Biochemist: The target is a FeoA family protein from Sporomusaceae: MVKPVPIVRLKKGNMVRVVRLLLSSEDSHLRKMAAFGILPGVLIKILQTYPVFVLEVGYTQIALDFEIAKNIIVTLE

The starting minibinder is: SGEEKAAIEEIEKKIKEVAEKAKEQGESSFAADLMRKVFARLKASGGQDPKEFKEYASAALKGLDILRKLQQ

Backbone model:
């Protein structure tokens, strides 16, 4: 079992599972991330890491900048 | 195990509650549908890898708690 790390440390092609989000309940970014399905337990595929992170969540793709993506703590699948 | 079955029942109940609330609020069901996929995977791991099951169950409950709080 791999130690949880920020998703921004991982590479294109990795499949990861969200462990937690480093966002307070009052942060507007938490609501947006939840709406996109970025939640503890969910499986994510990293499609791109530059110039922004592109993540596949379910059947959708979402682009996140570094300042948002750094808050997503994951483990490798 | 009995503990695994209890966790499965609790998670299933919370998924239904979150999905029903989203429908009442006119919100997308996408996040709840993803949690159903997490739930299906959790059920498949039951009885095979207790550590993996426990980790998946803990994560699923945290995800559902976030959804519930945002529905307030």
């Amino acid at each position: 079992m791999v130690k949880p790390v920020p998703i921004v440390r991982l590479k294109k092609g990795n499949m990861v599972r969200v462990v937690r989000l480093l966002l307070s309940s009052e942060d507007s970014h938490l609501r947006k991330m939840a709406a996109f399905g970025i939640l503890p337990g969910v499986l994510i595929k990293i499609l791109q890491t530059y110039p922004v992170f592109v993540l596949e969540v379910g059947y959708t793709q979402i682009a996140l900048d570094f300042e948002i993506a750094k808050n997503i703590i994951v483990t490798l699948e | 195990s009995g503990e695994e079955k209890a966790a499965i029942e609790e998670i299933e109940k919370k998924i239904k509650e979150v999905a029903e609330k989203a429908k009442e609020q006119g919100e997308s069901s996408f996040a709840a549908d993803l949690m159903r996929k997490v739930f299906a995977r959790l059920k498949a791991s039951g009885g095979q890898d207790p550590k993996e099951f426990k980790e998946y169950a803990s994560a699923a409950l945290k995800g559902l708690d976030i959804l519930r709080k945002l529905q307030q």

Structural biologist: All structures and binding effects here are model predictions, and experiments might show otherwise.

Biochemist: What does Leu67Val do to the binder?

Structural biologist: Predicted binding is much weaker. Leu67, on binder helix 3, rests against target Leu39, and with valine the model finds no reliable binding arrangement. The shorter side chain may fail to reach that hydrophobic partner.

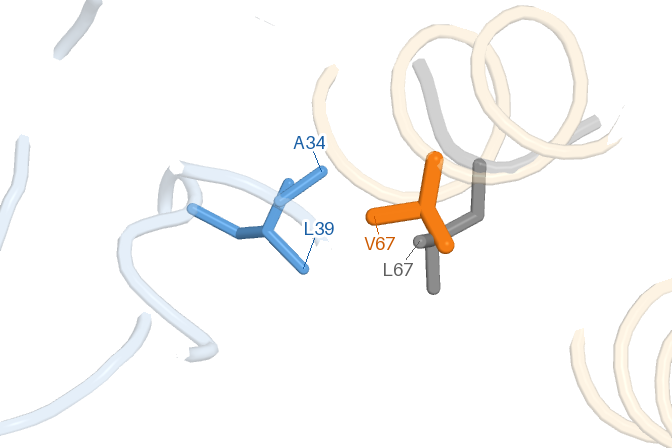
Leu67Val overlaid on the earlier pose, with the old side chain gray, the new one orange and target Ala34 and Leu39 blue. Only one of the repeated predictions is pictured each time, with dashes for its possible hydrogen bonds; the text goes by what most predictions agree on, which may be fewer bonds.

Biochemist: And Lys37Ala/Tyr56Lys?

Structural biologist: The pair is predicted to diminish binding greatly. Binder Lys37 touches and hydrogen-bonds to target Tyr59, while binder Tyr56 lies against target Arg17. The mutant has no dependable placement. Alanine cannot make that hydrogen bond and lysine may repel the arginine, so either edit could be responsible.

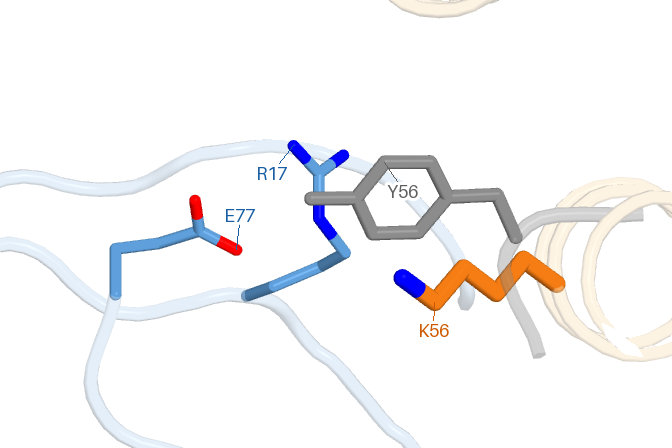
Tyr56Lys overlaid on the earlier pose, near target Arg17 and Glu77.

Biochemist: What about Lys62Glu?

Structural biologist: Predicted binding is stronger, and this mutant becomes the current lead. Both side chains touch target Pro40. Elsewhere, binder Phe30 gains contact with target Gly37, and binder Lys37 loses its hydrogen bond. A negative charge may better suit nearby target Arg20, though no salt bridge appears.

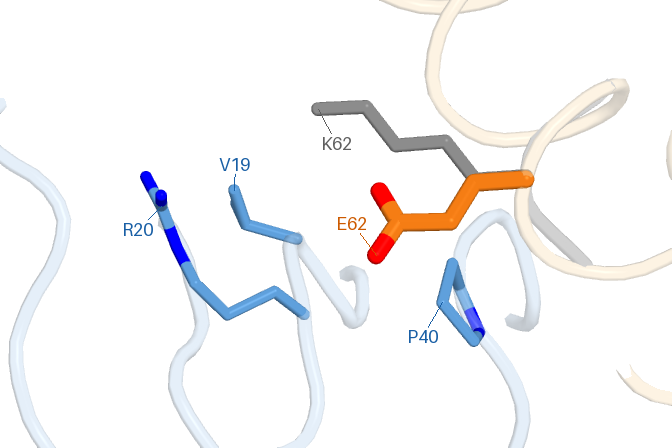
Lys62Glu with target Val19, Arg20 and Pro40.

Biochemist: How does Leu34Gln/Ala59Arg fare on that background?

Structural biologist: It is predicted to boost binding greatly, so both edits join the current lead. Binder position 34 keeps target Gly37 and trades Val42 for Val57. Where alanine touches only target Pro40, arginine also reaches Val19 and Gly41. Binder Met35 picks up target Leu39, while binder Arg41 loses target Leu43 and its salt bridge to Glu77. The longer reach at 59 plausibly helps, but neither edit is tested alone.

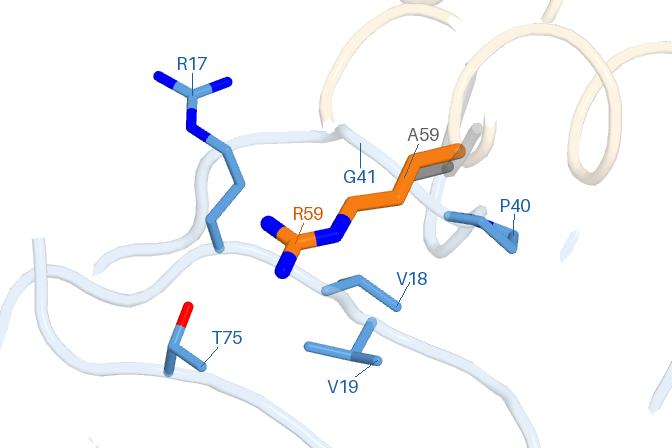
Ala59Arg with target residues including Val19, Pro40 and Gly41.

Biochemist: What happens with Arg41Ala/Ile66Pro?

Structural biologist: This mutant is far less likely to bind, by the model, and has no convincing docked position. Alanine removes a like charge near target Arg17, but proline replaces an isoleucine nestled against target Leu30, Leu39 and Pro40. I suspect lost packing and a distorted helix 3, though the effects aren't separated.

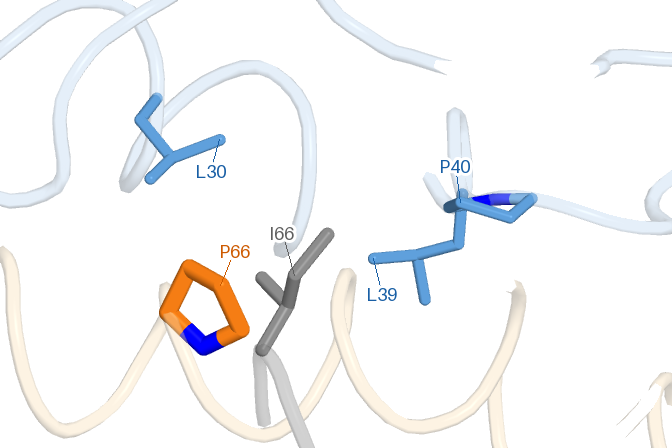
Ile66Pro overlaid on the earlier pose, with target Leu30, Leu39 and Pro40.

Biochemist: And Glu62Trp/Leu70Phe?

Structural biologist: Predicted binding is far weaker. In the current lead, Glu62 touches target Pro40, and Leu70 meets target Arg31 through packing and a backbone hydrogen bond. No trustworthy complex emerges with the two aromatics, either of which may be too bulky.

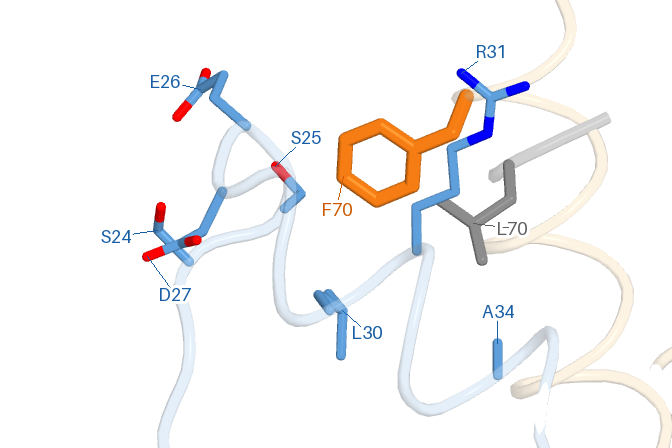
Leu70Phe with target residues including Leu30, Arg31 and Ala34.

Biochemist: What about Leu70His alone?

Structural biologist: It is predicted to diminish binding sharply. Leucine's contacts with target Arg31 give way to an uncertain placement. Perhaps an aliphatic side chain fits along arginine's hydrocarbon stem better than a polar ring does.

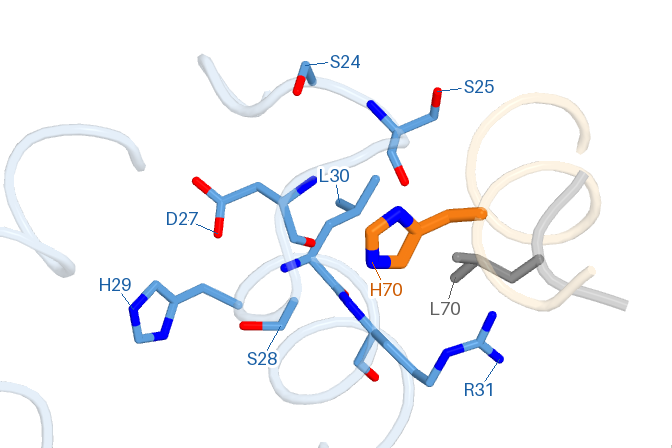
Leu70His overlaid on the earlier pose, near target Ser25, Leu30 and Arg31.

Biochemist: How does Gln34Thr compare?

Structural biologist: By the model, it is much less likely to bind. Binder Gln34 lies against target Gly37 and Val57, whereas the mutant finds no settled position. Threonine is shorter than glutamine or the original leucine, and its branching near the backbone may suit helix 2 poorly.

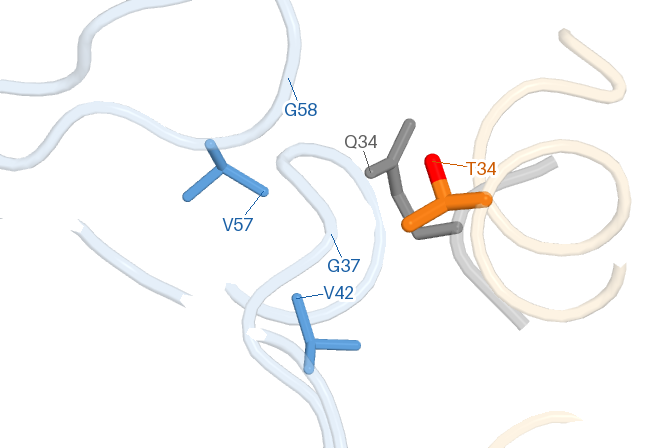
Gln34Thr overlaid on the earlier pose, with target Gly37, Val42, Val57 and Gly58.

Biochemist: What does Leu67Phe do?

Structural biologist: Predicted binding is much weaker. Leucine's fit against target Leu39 has no credible counterpart in the mutant. Since valine also fares badly, this spot seems to need a particular shape as well as hydrophobicity.

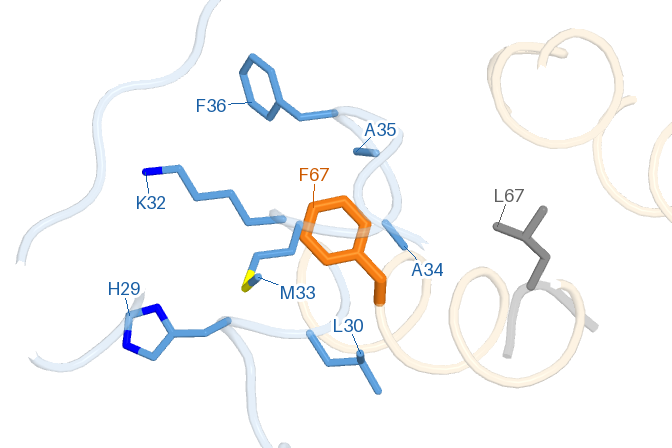
Leu67Phe overlaid on the earlier pose, near target Leu30, Met33 and Ala34.

Biochemist: And Gly46Ala/Tyr56Leu?

Structural biologist: Together they are predicted to boost binding, and both enter the current lead. Binder position 46, in a loop, has no lasting target contact before or after. Leucine at 56 still touches target Arg17 but gives up tyrosine's hydrogen bond to it. The contacts don't explain the gain, and neither edit can take sole credit.

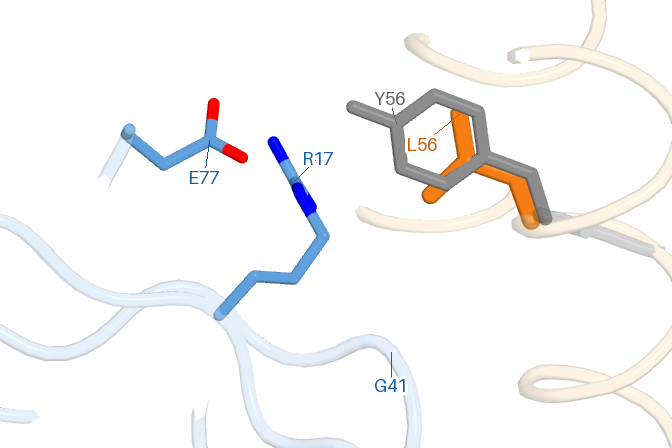
Tyr56Leu with target Arg17, Gly41 and Glu77.

Biochemist: What comes of Gly63Val?

Structural biologist: The mutant is far less likely to bind, by the model. Binder Gly63 only grazes target Leu39 and Pro40, and valine leaves the docking unresolved. Glycine probably lets helix 3 approach closely, with little room for a branched side chain.

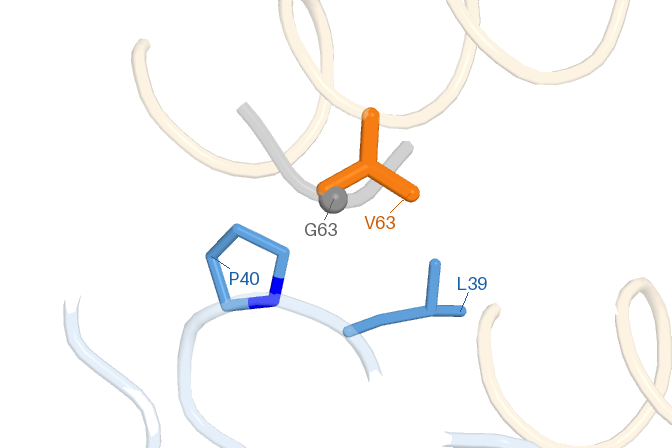
Gly63Val with target Leu39 and Pro40.

Biochemist: How about Ala60Thr/Leu67Tyr?

Structural biologist: Predicted binding is far weaker. Binder position 60 just brushes target Pro40 either way. Tyrosine keeps target Leu39 and adds Ala34, and binder Leu70 gains target Leu30. However, binder Phe30 and Gln34 lose target Gly37, and binder Arg59 loses target Gly41. The larger ring may shift the binder, although threonine could contribute.

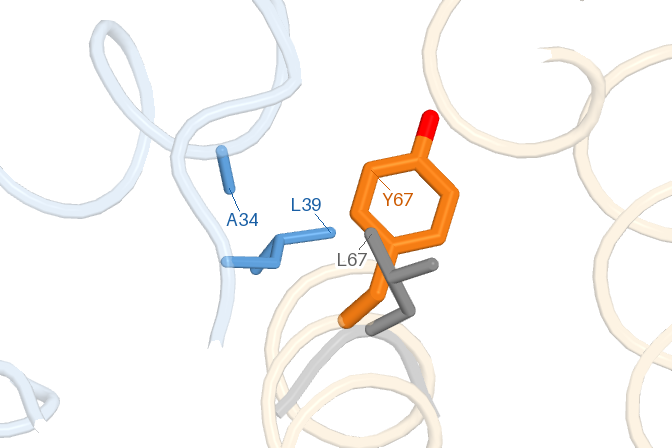
Leu67Tyr with target Ala34 and Leu39.

Biochemist: What does Phe30Tyr change?

Structural biologist: Predicted binding is about the same, so phenylalanine stays. It touches target Phe36, Gly37, Val57 and Thr60. Tyrosine sits against target Phe36, Tyr59 and Thr60, hydrogen-bonding to Thr60 and the backbones of Val57 and Tyr59, while binder Gln34 loses target Val57. The new bonds may only repay the cost of altered packing and of stripping water from the hydroxyl.

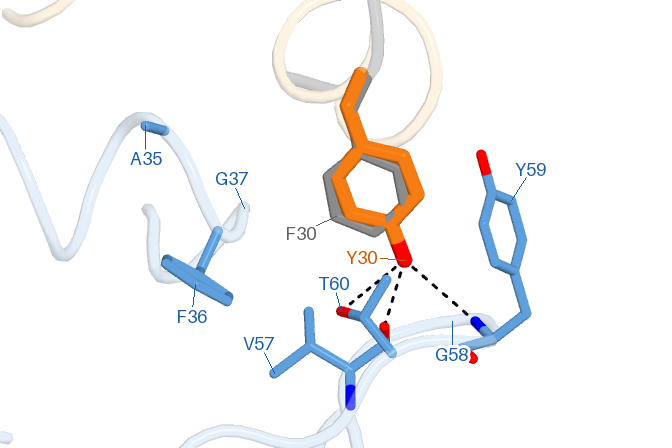
Phe30Tyr with target residues including Phe36, Val57, Tyr59 and Thr60.

Biochemist: And Arg59Gly/Leu67Gln?

Structural biologist: That combination is predicted to diminish binding greatly, with no well-defined complex. Glycine removes the side chain spanning target Val19, Pro40 and Gly41, and glutamine puts a polar group where leucine meets target Leu39. Either could account for the drop.

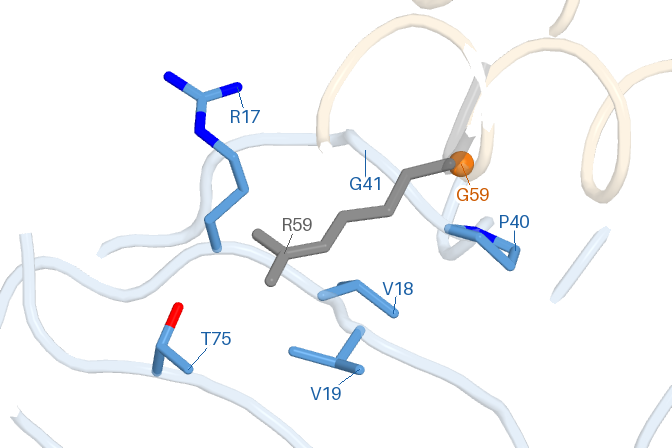
Arg59Gly with target residues including Val19, Pro40 and Gly41.

Biochemist: What about Gln48Arg/Lys51Ser?

Structural biologist: Predicted binding is essentially unchanged, and the current lead stands. Neither binder position, 48 in a loop or 51 on helix 3, consistently touches the target before or after, which probably explains the tolerance.

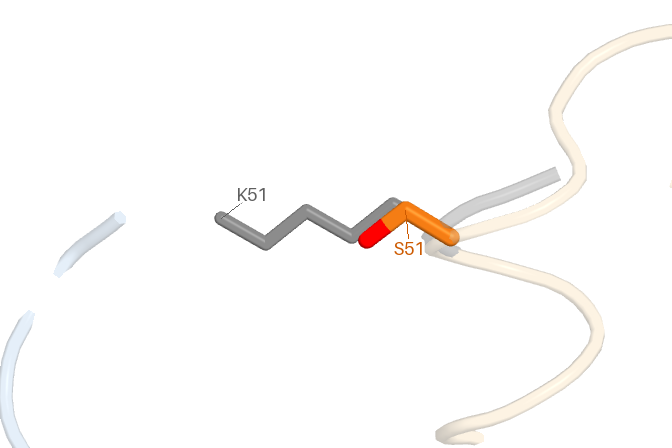
Lys51Ser, with no target residue close enough to draw.

Biochemist: How does Leu56Gln fare?

Structural biologist: It is about as likely to bind, by the model, so leucine remains. Glutamine gives up the contact with target Arg17, while binder Arg41 gains contact there and a salt bridge to target Glu77. Binder Gln34 and Arg59 lose target Gly37 and Gly41, respectively. These changes may roughly cancel.

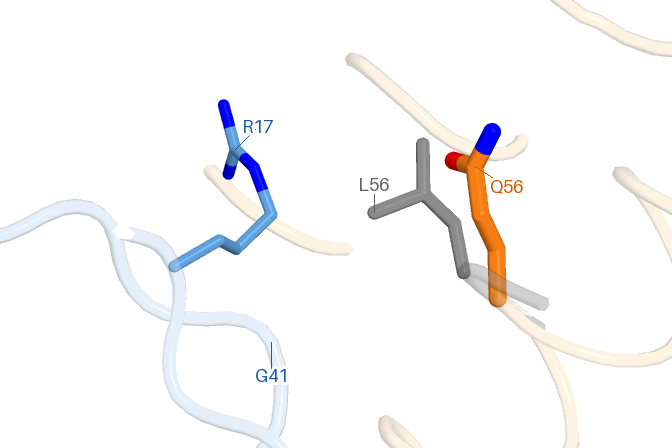
Leu56Gln with target Arg17 and Gly41.

Biochemist: What happens with Phe30Asp/Val38Tyr?

Structural biologist: Predicted binding is much weaker, and the binder cannot be placed with confidence. Aspartate brings a charge where the ring covers target Phe36, Gly37, Val57 and Thr60. Tyrosine may crowd valine's spot against target Gly41 and Val42. Both helix 2 edits are plausible causes.

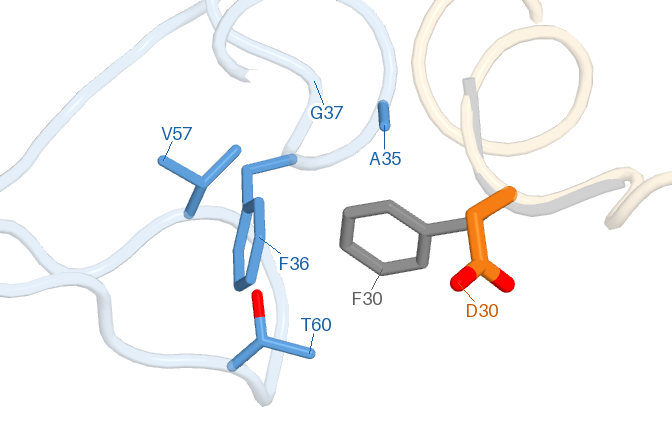
Phe30Asp overlaid on the earlier pose, near target Phe36, Gly37, Val57 and Thr60.

Biochemist: And Phe30Leu/Ile66Phe?

Structural biologist: The model makes this mutant far less likely to bind. Leucine keeps target Phe36 and Thr60 but loses Gly37 and Val57. At binder position 66, phenylalanine keeps target Leu30 but exchanges Leu39 and Pro40 for Ser25 and Ala34. Both edits preserve hydrophobicity, which suggests a poorer shape match at one or both sites.

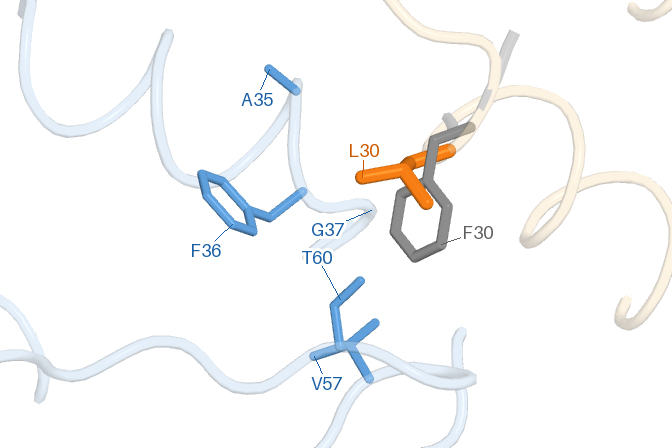
Phe30Leu with target residues including Phe36, Gly37, Val57 and Thr60.

Biochemist: Which design comes out best overall?

Structural biologist: The one carrying Leu34Gln/Gly46Ala/Tyr56Leu/Ala59Arg/Lys62Glu. Its interface is confidently modelled, and its predicted binding is much stronger than the starting design's. Its sequence is: SGEEKAAIEEIEKKIKEVAEKAKEQGESSFAADQMRKVFARLKASAGQDPKEFKELASRALEGLDILRKLQQ

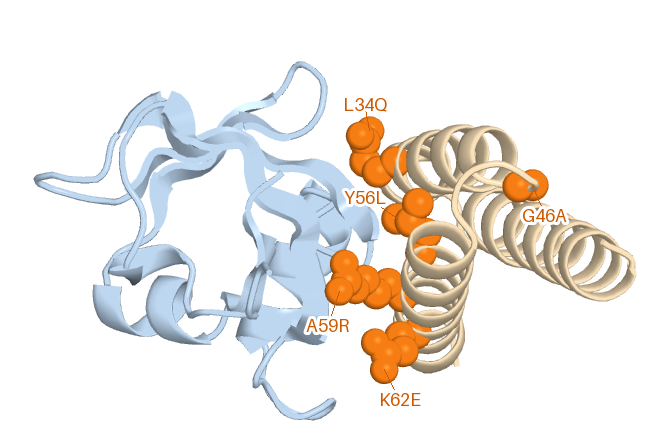
The whole final complex, with the target pale blue, the binder pale orange and side chains that differ from the start as orange spheres.

Biochemist: So what does this target want from a binder?

Structural biologist: The predictions favor two helices fitted closely around the target's stretch from Phe36 to Val42. On binder helix 2, that means phenylalanine or tyrosine at 30 against target Phe36 and Thr60, and glutamine at 34 beside target Gly37. Binder Met35 and Val38 add nonpolar contacts with target Leu39 and Val42, respectively.

On binder helix 3, they favor aliphatic Ile66 and Leu67 over target Leu39, leucine at 70 against target Arg31, and glycine at 63. Around target Pro40, they prefer glutamate to lysine at binder position 62 and support a long arginine at 59, though its benefit is seen only alongside Gln34. Binder position 56 accepts leucine or glutamine, and 48 and 51 tolerate change.

The predictions argue against threonine at binder position 34, valine at 63, smaller or aromatic replacements at 67, and rings at 70. Paired edits also cast doubt on aspartate or leucine at 30 and proline or phenylalanine at 66. Overall, a close shape match seems to matter more for predicted binding than extra hydrogen bonds.